The target is a cupin domain protein from Actinomycetota, and the sequence below may be one domain of it. Cupins are a large family of proteins built around a small beta-barrel. The binder is an antibody Fv, one heavy and one light variable domain, with residues numbered sequentially along each chain.

Target sequence: MELVHLTPTADELLAAAREASSGRAARSIRSGRDARLRQTLMALTRGRGLDDHVAPGEATLQVVVGSVRLRWEEQALDLDAGDWVELPDAVHALDAETDAVVLLTVSVR

Starting design, heavy then light chain: VH: QVQLVESGGGVVQPGRSLRLSCAASGFNFEEAQMHWVRQAPGKGLEWVAVMFDIYNIIDYVDSVKGRFTISRDNSKNTLYLQMNRLRAEDTAVYYCARLNITYDPGDGKKAYLTFDVWGQGTTVTVSS VL: DIQMTQSPSSLSASVGDRVTITCRASQGIDYYLGWYQQKPGKAPKRLIYAADNLASGVPSRFSGSGSGTEFTLTISSVQPEDFVTYYCLQNYYRPFTFGGGTKVEIK

A model of the two together, with the target as the first chain:
């Protein structure tokens, strides 16, 4: 088991995202074939995001840096650093309102 | 127009390596859940691997685990399958496919995942 | 891993016949079952998704039913272009698994 320092890692990812043409950079925090609980740290530059999709299992989102907007159906929720939410079991999208870093957690089947 | 085009197939000896490519166009490739599926001559379809970057999901069927590596280059909209230590039983047509949301026709709020786009396939033959 | 048992492995039919193909999952997969058609030398084509939804552009003679462990593809009146191979796929648990296929042959 290894310690991960999320704040320094988030800073590295934001720097990488600003250099990437996609405006995005991500790193696996917890993965592996036998791991059902998967965690990904993702940096998004302002104005970027994730298009409509369905999570591959039960999932949560935590904002580590900045602000994002979660949209699903006819609803939206603004989230700031320190906020945590269960992702809806429905089609949803994510918008970065500032440069942001989120921790995505999913329990895959 | 959404399109997937595989390439890189060929004839190789057992124990050798081959890298397949799948060129994607007409959709947001970086966010797409991409799969490899294969079909041995005269046999049925077998799922091989998945890559879904948003959730850092990379998984393989047991028979190829440790030998095959799925990867992607988003700047080229290209999915790859690196196949090492090839065996005769890896002989197949290899398809790339996109698993994508498709909305319920009666309820536009419900959506399901299905393989909506397939490439034409590329043939790998492993023989002495 | 989920075993998908598809039956029959082949069948013979005449144009206009009703054709039924079944898939059984070794565990419950809810509605996460798709049906795909494959013509010789071609990639699979989506017919049915989520057990019973007809994909866009697919003729209405195709239908799907079932949930849990038992699923059926029905062709209400087989046409000449339907004498090809059909596969079910579960996409509930990884690894995703296909049925063994059903070849529909002209009688």
């Amino acid at each position: 088991m290894e310690l991960v320092h999320l704040t320094p890692t988030a800073d590295e990812l934001l720097a990488a995202a600003r250099e990437a043409s996609s405006g995005r950079a991500a790193r696996s925090i917890r993965s592996g074939r036998d791991a059902r609980l998967r965690q990904t740290l993702m940096a998004l530059t302002r104005g970027r995001g994730l298009d409509d999709h369905v999570a591959p299992g039960e999932a949560t989102l935590q904002v580590v840096v900045g602000s994002v907007r979660l949209r699903w159906e006819e609803q939206a929720l603004d989230l700031d650093a320190g906020d945590w939410v269960e992702l809806p079991d429905a089609v949803h999208a994510l918008d970065a309102e500032t440069d942001a870093v989120v921790l995505l957690t999913v329990s895959v089947r | 127009q959404v399109q997937l085009v595989e390439s890189g197939g060929g004839v190789v000896q057992p124990g050798r390596s081959l890298r397949l490519s799948c060129a994607a166009s007409g959709f947001n490739f970086e966010e797409a859940q991409m799969h490899w599926v294969r079909q041995a001559p005269g046999k049925g379809l077998e799922w091989v691997a998945v890559m879904f970057d948003i959730y850092n999901i990379i998984d393989y069927v047991d028979s190829v685990k440790g030998r095959f590596t799925i990867s992607r280059d988003n700047s080229k909209n290209t999915l790859y399958l690196q196949m090492n230590r090839l065996r005769a039983e890896d002989t197949a047509v290899y398809y790339c496919a996109r698993l994508n949301i498709t909305y319920d026709p009666g309820d536009g709020k419900k959506a399901y995942l299905t393989f909506d786009v397939w490439g034409q396939g590329t043939t790998v033959t492993v023989s002495s | 891993d989920i075993q998908m048992t598809q039956s029959p492995s082949s069948l013979s039919a005449s144009v206009g016949d009703r054709v039924t193909i079944t898939c059984r999952a070794s565990q419950g997969i809810d509605y996460y079952l798709g049906w795909y058609q494959q013509k010789p030398g071609k990639a699979p084509k989506r017919l049915i998704y989520a057990a019973d939804n007809l994909a866009s552009g697919v003729p209405s003679r195709f239908s799907g039913s079932g949930s849990g462990t038992e699923f059926t593809l029905t062709i209400s009146s087989v046409q000449p272009e339907d004498f090809v191979t059909y596969y079910c796929l579960q996409n509930y648990y990884r690894p995703f698994t296909f049925g063994g296929g059903t070849k529909v042959e002209i009688k």

The target's site spans strands and loops. It is rich in arginine (Arg24, Arg33, Arg36, Arg38, Arg109), with acidic residues nearby (Asp51, Asp52, Glu73, Asp89) and a greasier region formed by Leu50, Ala55, Pro56, Leu87, Leu104, Val106 and Val108. In the starting design, heavy Glu30 and Glu31 pair with target Arg24, heavy Tyr55 sits among His53, Ala55, Pro56 and Val106, and light Tyr92 and Tyr93 lie against Arg109.

Every structure and every outcome described here is computed by a structure prediction model; none has been tested in the laboratory. Each candidate is compared with the best design so far, which at first is the starting design.

The first candidate carries heavy E30H, E31L and Y55Q with light R94S. Predicted binding is greatly reduced, and the best design so far stays as it is. The model finds no binding arrangement it trusts, so there are no new contacts to read. Before the changes, Glu30 and Glu31 both form salt bridges with target Arg24, and Tyr55 hydrogen-bonds to His53. Losing both acids beside an arginine probably hurts, but the four changes cannot be separated.

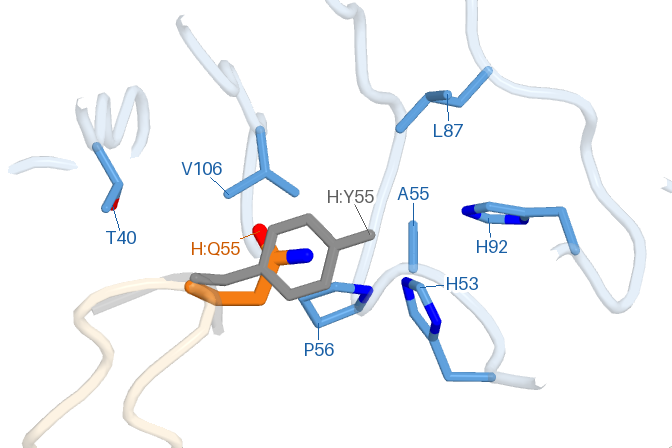
Heavy Y55Q laid onto the earlier design's pose, with the old side chain gray, the new one orange and target residues including His53, Pro56 and Val106 blue. The close-ups each come from a single predicted structure, whose polar contacts are dashed; the discussion ignores those that don't recur across predictions.

The next candidate makes a single change in the third heavy loop, K109A. Predicted binding is unchanged, and the change is not carried forward. Lys109 rests against target Glu73, and the much smaller Ala109 still does. Heavy Lys65 loses its contact with target Arg33. The lysine's positive charge seems to contribute little here, even beside an acid.

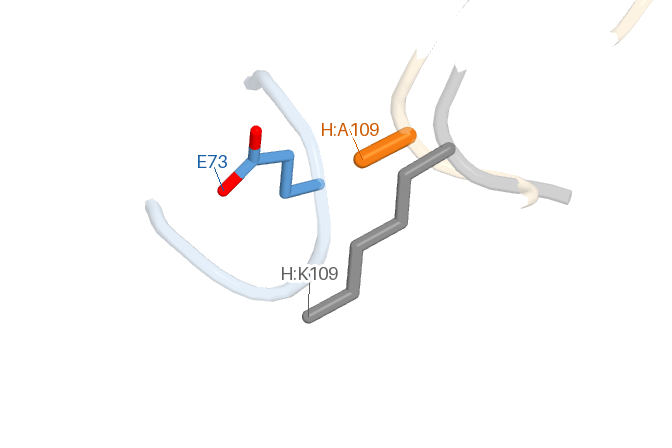
Heavy K109A beside target Glu73.

Now K109A returns alongside heavy E31D and I57Y and light D30S. This candidate is predicted to bind better and becomes the best design so far. Asp31 keeps the salt bridge with target Arg24 and the hydrogen bond to the backbone of Asp51, but gives up Glu31's packing on Arg24 and Leu50. Tyr57 still covers Pro56 and Val108, as Ile57 does. Ala109 now only grazes Glu73, and light residue 30 has no steady contact before or after. Heavy Phe52 and Ile54 both gain contact with His53, which may help, though no single change can take the credit.

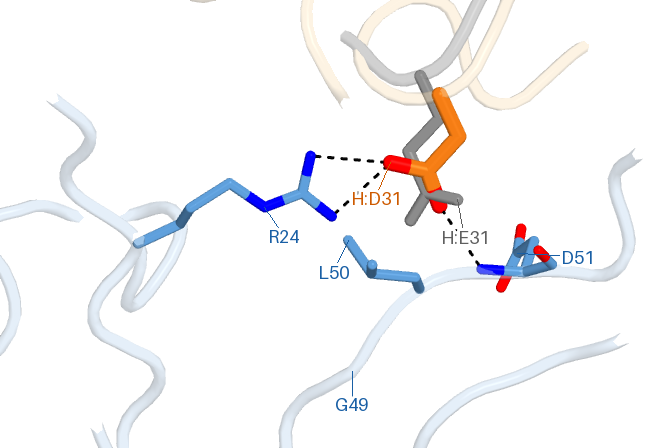
Heavy E31D with target Arg24, Gly49, Leu50 and Asp51.

A single change follows, heavy I101V in the third loop. It is predicted to weaken binding, so Ile101 stays. Isoleucine touches target Asp52, His53 and Val91; valine keeps the last two and loses Asp52, while heavy Ala111 picks up Val91. Valine is one carbon smaller, and that likely costs some coverage.

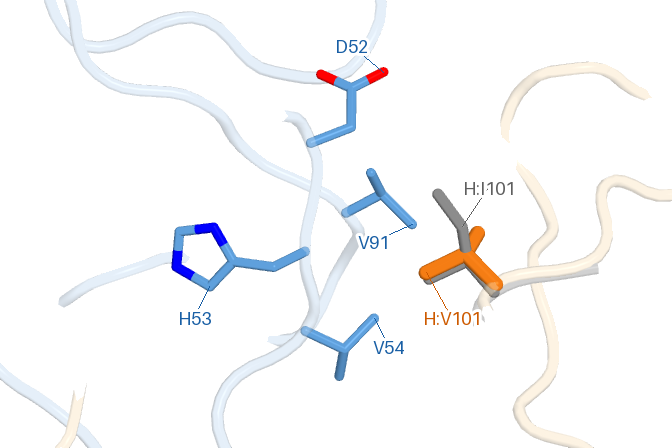
Heavy I101V with target Asp52, His53, Val54 and Val91.

The next candidate combines heavy A111G and L113T with light D52S and Y92L. Predicted affinity rises, and all four changes join the best design so far. Light Leu92 does what Tyr92 does: it packs on target Arg109 and makes a hydrogen bond to it through its own backbone, which may be why the aromatic ring can be spared. Thr113 settles against Val54, where Leu113 makes only slight contact. Gly111 touches Val91 as lightly as Ala111, light residue 52 reaches nothing in either form, and heavy Tyr103 loses Val91. The gain belongs to the group.

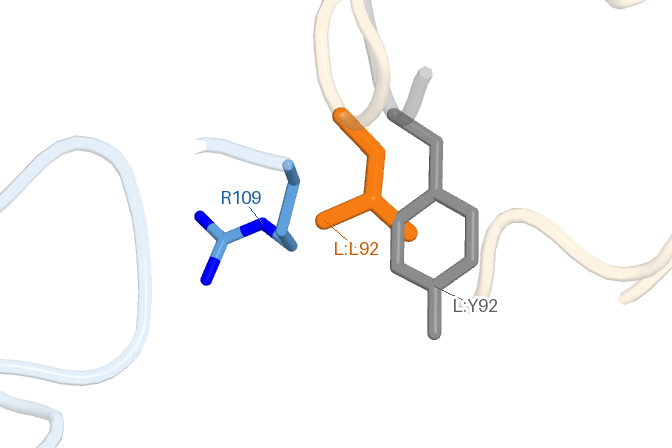
Light Y92L with target Arg109.

Heavy A32K, in the first loop, is tried alone. Predicted binding is unchanged, and Ala32 is retained. Ala32 has no steady contact with the target; Lys32 just reaches Asp52, while heavy Ile101 loses Val54. Opposite charges should attract, but so light a touch probably adds little.

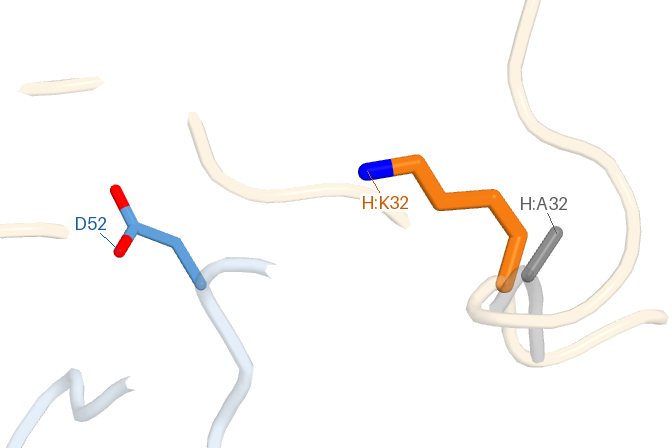
Heavy A32K with target Asp52.

Next come heavy Y57L and I58V with light L92W and Y93F. The combination is predicted to impair binding and is dropped. Much of the interface survives: Leu57 still packs on target Pro56 and Val108, and light Trp92 and Phe93 keep their predecessors' contacts with Arg109. What fades is the hydrogen bond from the backbone of heavy residue 58 to Arg38, along with Tyr55's contact with Leu87. These losses may matter, but the contacts do not show which change is responsible.

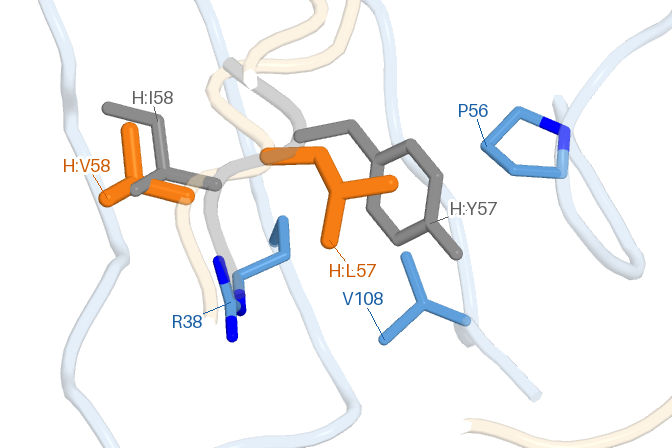
Heavy Y57L and I58V with target Arg38, Pro56 and Val108.

Heavy N100G is a single change at a position in the third loop with no steady target contact. Predicted binding is improved, and Gly100 enters the best design so far. The residue touches nothing before or after. Elsewhere, heavy Ala109 gains packing on target Glu73 while Ile101 loses Val54. Glycine has no side chain and may let the loop settle differently, but the contacts alone do not explain the gain.

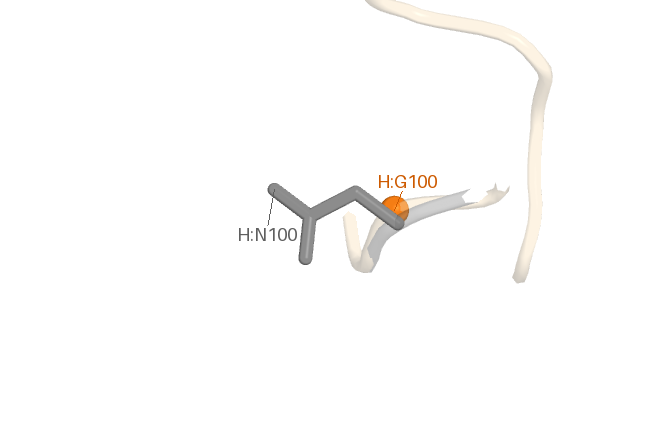
Heavy N100G, with no target residue close enough to be drawn.

The following candidate carries heavy D31Y, F52I and Y103I with light L92Y. It is predicted to bind much worse, and nothing is kept. Again the model offers no trustworthy arrangement. The residues being replaced are busy ones: Asp31 pairs with target Arg24, Phe52 packs on His53 and Pro56, Tyr103 hydrogen-bonds to Asp52, and light Leu92 holds Arg109. Removing the acid opposite Arg24 is a likely contributor, though not an isolated one.

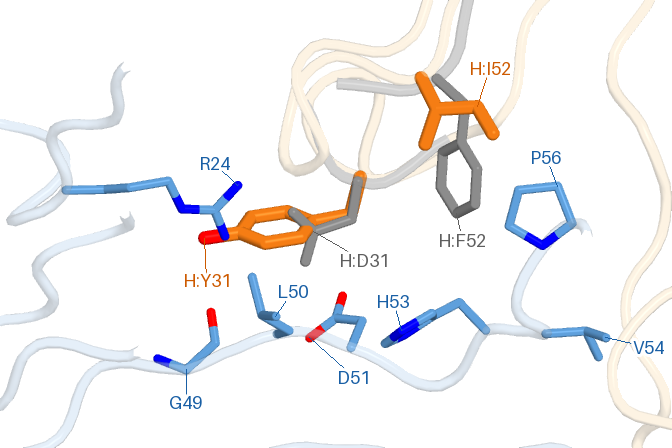
Heavy D31Y and F52I laid onto the earlier design's pose, with target residues including Arg24, Asp51, His53 and Pro56.

Heavy I54L and Y57I now appear with light Y32H and L92K. Predicted affinity falls sharply, and the best design so far is untouched. Leu54 keeps target His53 but loses Leu50, and Ile57 trades Pro56 for Arg38. Light His32 loses a slight contact with Asp89. Light Lys92 keeps its backbone hydrogen bond to Arg109 but no longer packs there, perhaps because two positive charges repel. Heavy Tyr55 also loses Leu87 and Leu104, and light Arg94 loses Arg109, so the damage is spread widely.

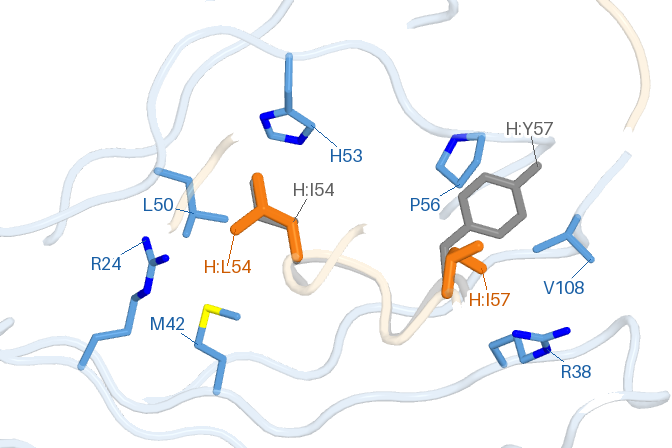
Heavy I54L and Y57I with target residues including Arg38, Leu50, His53, Pro56 and Val108.

Heavy F115I is another lone change in the third loop. It leaves predicted binding unchanged, and Phe115 stays. Neither side chain has a steady target contact, which fits the flat result. Heavy Ile101 gains contact with target Asp52, with no visible benefit.

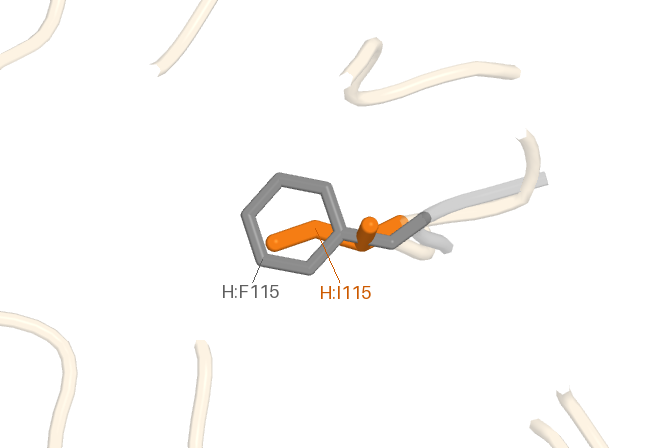
Heavy F115I, with no target residue close enough to be drawn.

Heavy Y55N, in the second loop, is also made alone. It is predicted to weaken binding severely, so Tyr55 remains. This tyrosine hydrogen-bonds to target His53 and His92 and packs on His53, Ala55, Pro56, Leu87, Leu104 and Val106. Asn55 keeps none of that and makes only a hydrogen bond to Thr40. A small polar side chain probably cannot fill the space an aromatic ring occupies. Because nothing else is altered, the loss belongs to this position.

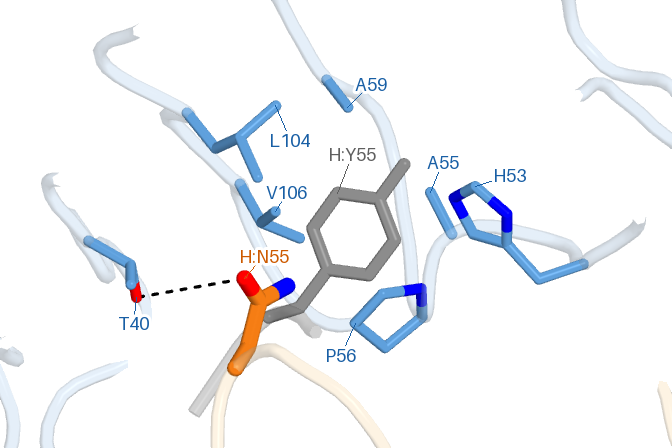
Heavy Y55N with target residues including Thr40, His53, Pro56, Leu104 and Val106.

The next candidate has four heavy-chain changes: N28K, I54L, Y55H and I58D. Predicted binding is reduced, and none is adopted. Lys28 gains a salt bridge with target Asp51 and a hydrogen bond to the backbone of Gly49, but sits near the like-charged Arg24. Asp58 forms a salt bridge with Arg38 in place of Ile58's backbone hydrogen bond, and Leu54 keeps its partners. His55, however, packs only on Ala55, Pro56 and Val106, with both hydrogen bonds gone. New charge pairs apparently do not make up for what is lost, although the changes are not separated.

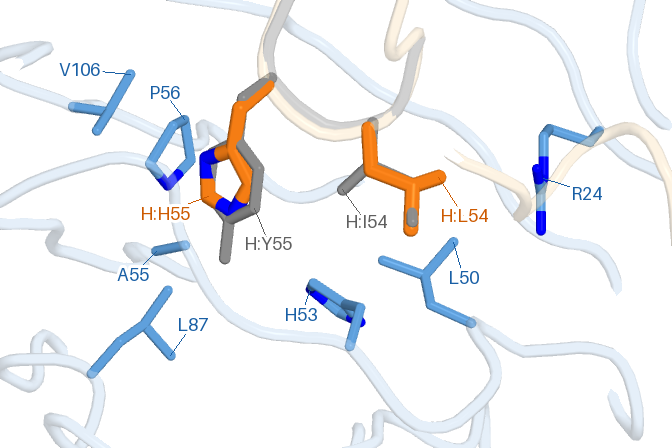
Heavy Y55H and I54L with target residues including Leu50, His53, Pro56, Leu87 and Val106.

Heavy Y55L comes with light Y32W, L92V and R94Q. The set is predicted to bind far worse and is rejected. Leu55 still packs on target His53, Ala55 and Pro56, and its backbone hydrogen-bonds to Thr40, but it loses the deeper greasy contacts and the histidine hydrogen bonds. Leucine is greasy yet has no hydroxyl, which may be part of the problem. Light Val92 loses the backbone hydrogen bond to Arg109, Gln94 loses all contact with Arg109, and Trp32 loses Asp89. Heavy Asp59 gains a salt bridge with Arg38, but Glu30, Asp31 and Phe52 each lose a contact.

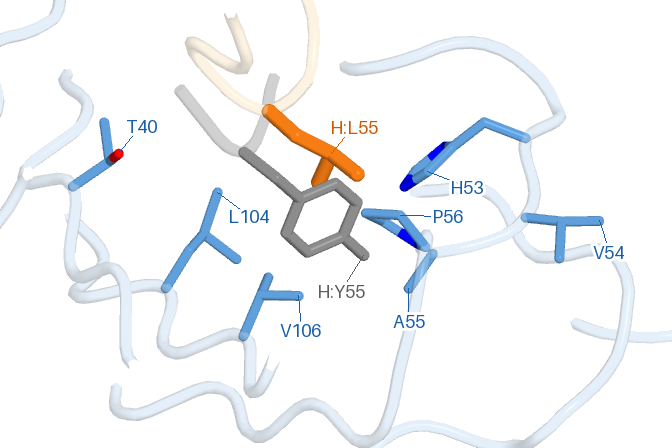
Heavy Y55L with target residues including Thr40, His53, Pro56, Leu104 and Val106.

Next, heavy A109T and G111N are paired with light L92M and R94N. Predicted binding is reduced, and the best design so far stands. Thr109 only brushes target Glu73 and Asp89, while Asn111 gains Val54. Light Met92 still packs on Arg109 but loses the backbone hydrogen bond. Asn94 escapes the like charges of Arg36 and Arg38 and keeps its backbone pairing with Arg109, yet loses packing on Val108 and Arg109. The shorter side chain likely covers less, though several contacts appear elsewhere and the balance is hard to assign.

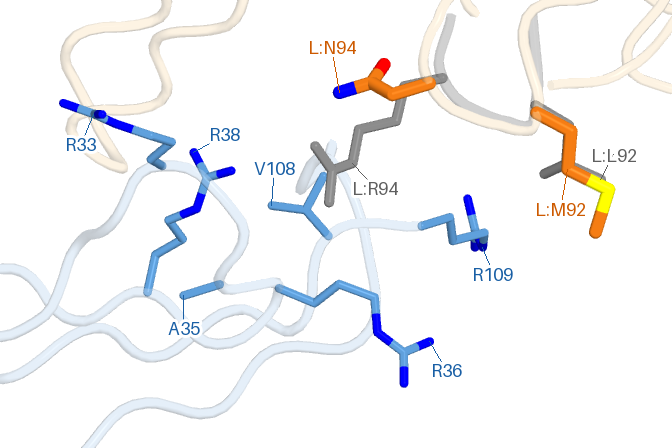
Light R94N and L92M with target residues including Arg36, Arg38, Val108 and Arg109.

Heavy Y55K, Y57W and I101M are then joined by light L92E. Predicted affinity drops heavily, and all four are discarded. No dependable arrangement emerges. Lys55 would put a positive charge where Tyr55 meets Pro56, Leu87, Leu104 and Val106, a poor match in principle. Light Glu92 might be expected to suit Arg109, but any such benefit does not rescue the group.

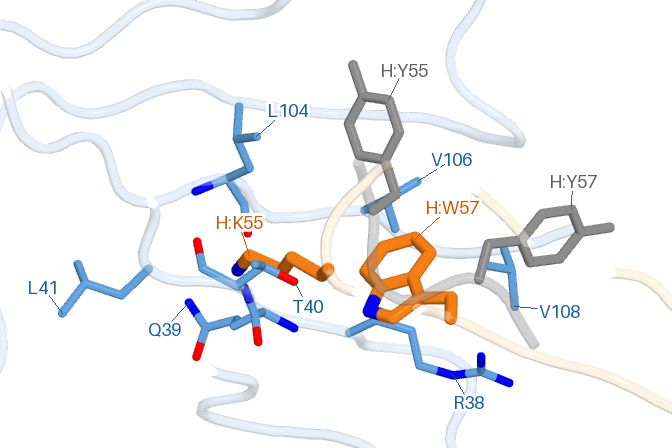
Heavy Y55K and Y57W laid onto the earlier design's pose, with target residues including Arg38, Thr40, Leu104, Val106 and Val108.

One more candidate brings heavy N56G and Y57K with light L92F and Y93R. It is predicted to impair binding badly and is not kept. The model again gives no reliable arrangement. Gly56 has no side chain to replace Asn56's hydrogen bond to target Ser28, and Lys57 and light Arg93 add positive charge to an arginine-rich site. That repulsion is a plausible cause, not an isolated one.

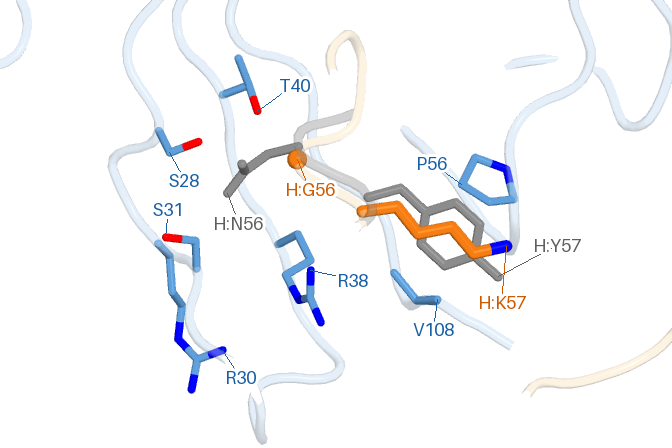
Heavy N56G and Y57K with target residues including Ser28, Arg38, Pro56 and Val108.

With the last candidate judged, the overall best is the design completed by N100G. It carries heavy E31D, I57Y, N100G, K109A, A111G and L113T, and light D30S, D52S and Y92L, and is predicted to bind much better than the starting design.

Overall best design, heavy then light chain: VH: QVQLVESGGGVVQPGRSLRLSCAASGFNFEDAQMHWVRQAPGKGLEWVAVMFDIYNYIDYVDSVKGRFTISRDNSKNTLYLQMNRLRAEDTAVYYCARLGITYDPGDGAKGYTTFDVWGQGTTVTVSS VL: DIQMTQSPSSLSASVGDRVTITCRASQGISYYLGWYQQKPGKAPKRLIYAASNLASGVPSRFSGSGSGTEFTLTISSVQPEDFVTYYCLQNLYRPFTFGGGTKVEIK

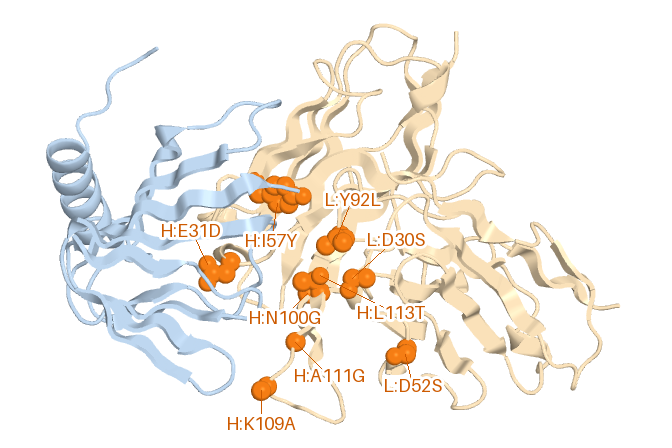
The whole final complex, target pale blue and binder pale orange, with side chains that differ from the start as orange spheres.

What does this target want from a binder? The clearest answer is heavy Tyr55. The predictions favor an aromatic ring with a hydroxyl among His53, His92 and the greasy residues around them; asparagine alone is very costly, and glutamine, histidine, leucine and lysine all appear in losing groups. Heavy 101 favors isoleucine, since trimming it to valine alone weakens predicted binding.

Opposite Arg24, the predictions favor acids at heavy 30 and 31. Aspartate at 31 belongs to an improving group, while leucine and tyrosine there appear in failing ones. Tyrosine at heavy 57, over Pro56 and Val108, and leucine at light 92, against Arg109, also come from improving groups, and no replacement tried later is in a winning one. Their individual worth remains unproven.

Away from the main contacts, glycine at heavy 100 helps by itself for reasons the contacts do not show, whereas heavy 32, 109 and 115 tolerate the single changes tried. The safer course is to avoid adding positive charge near the arginines, and to avoid giving up Tyr55's contacts in exchange for new charge pairs at the edge.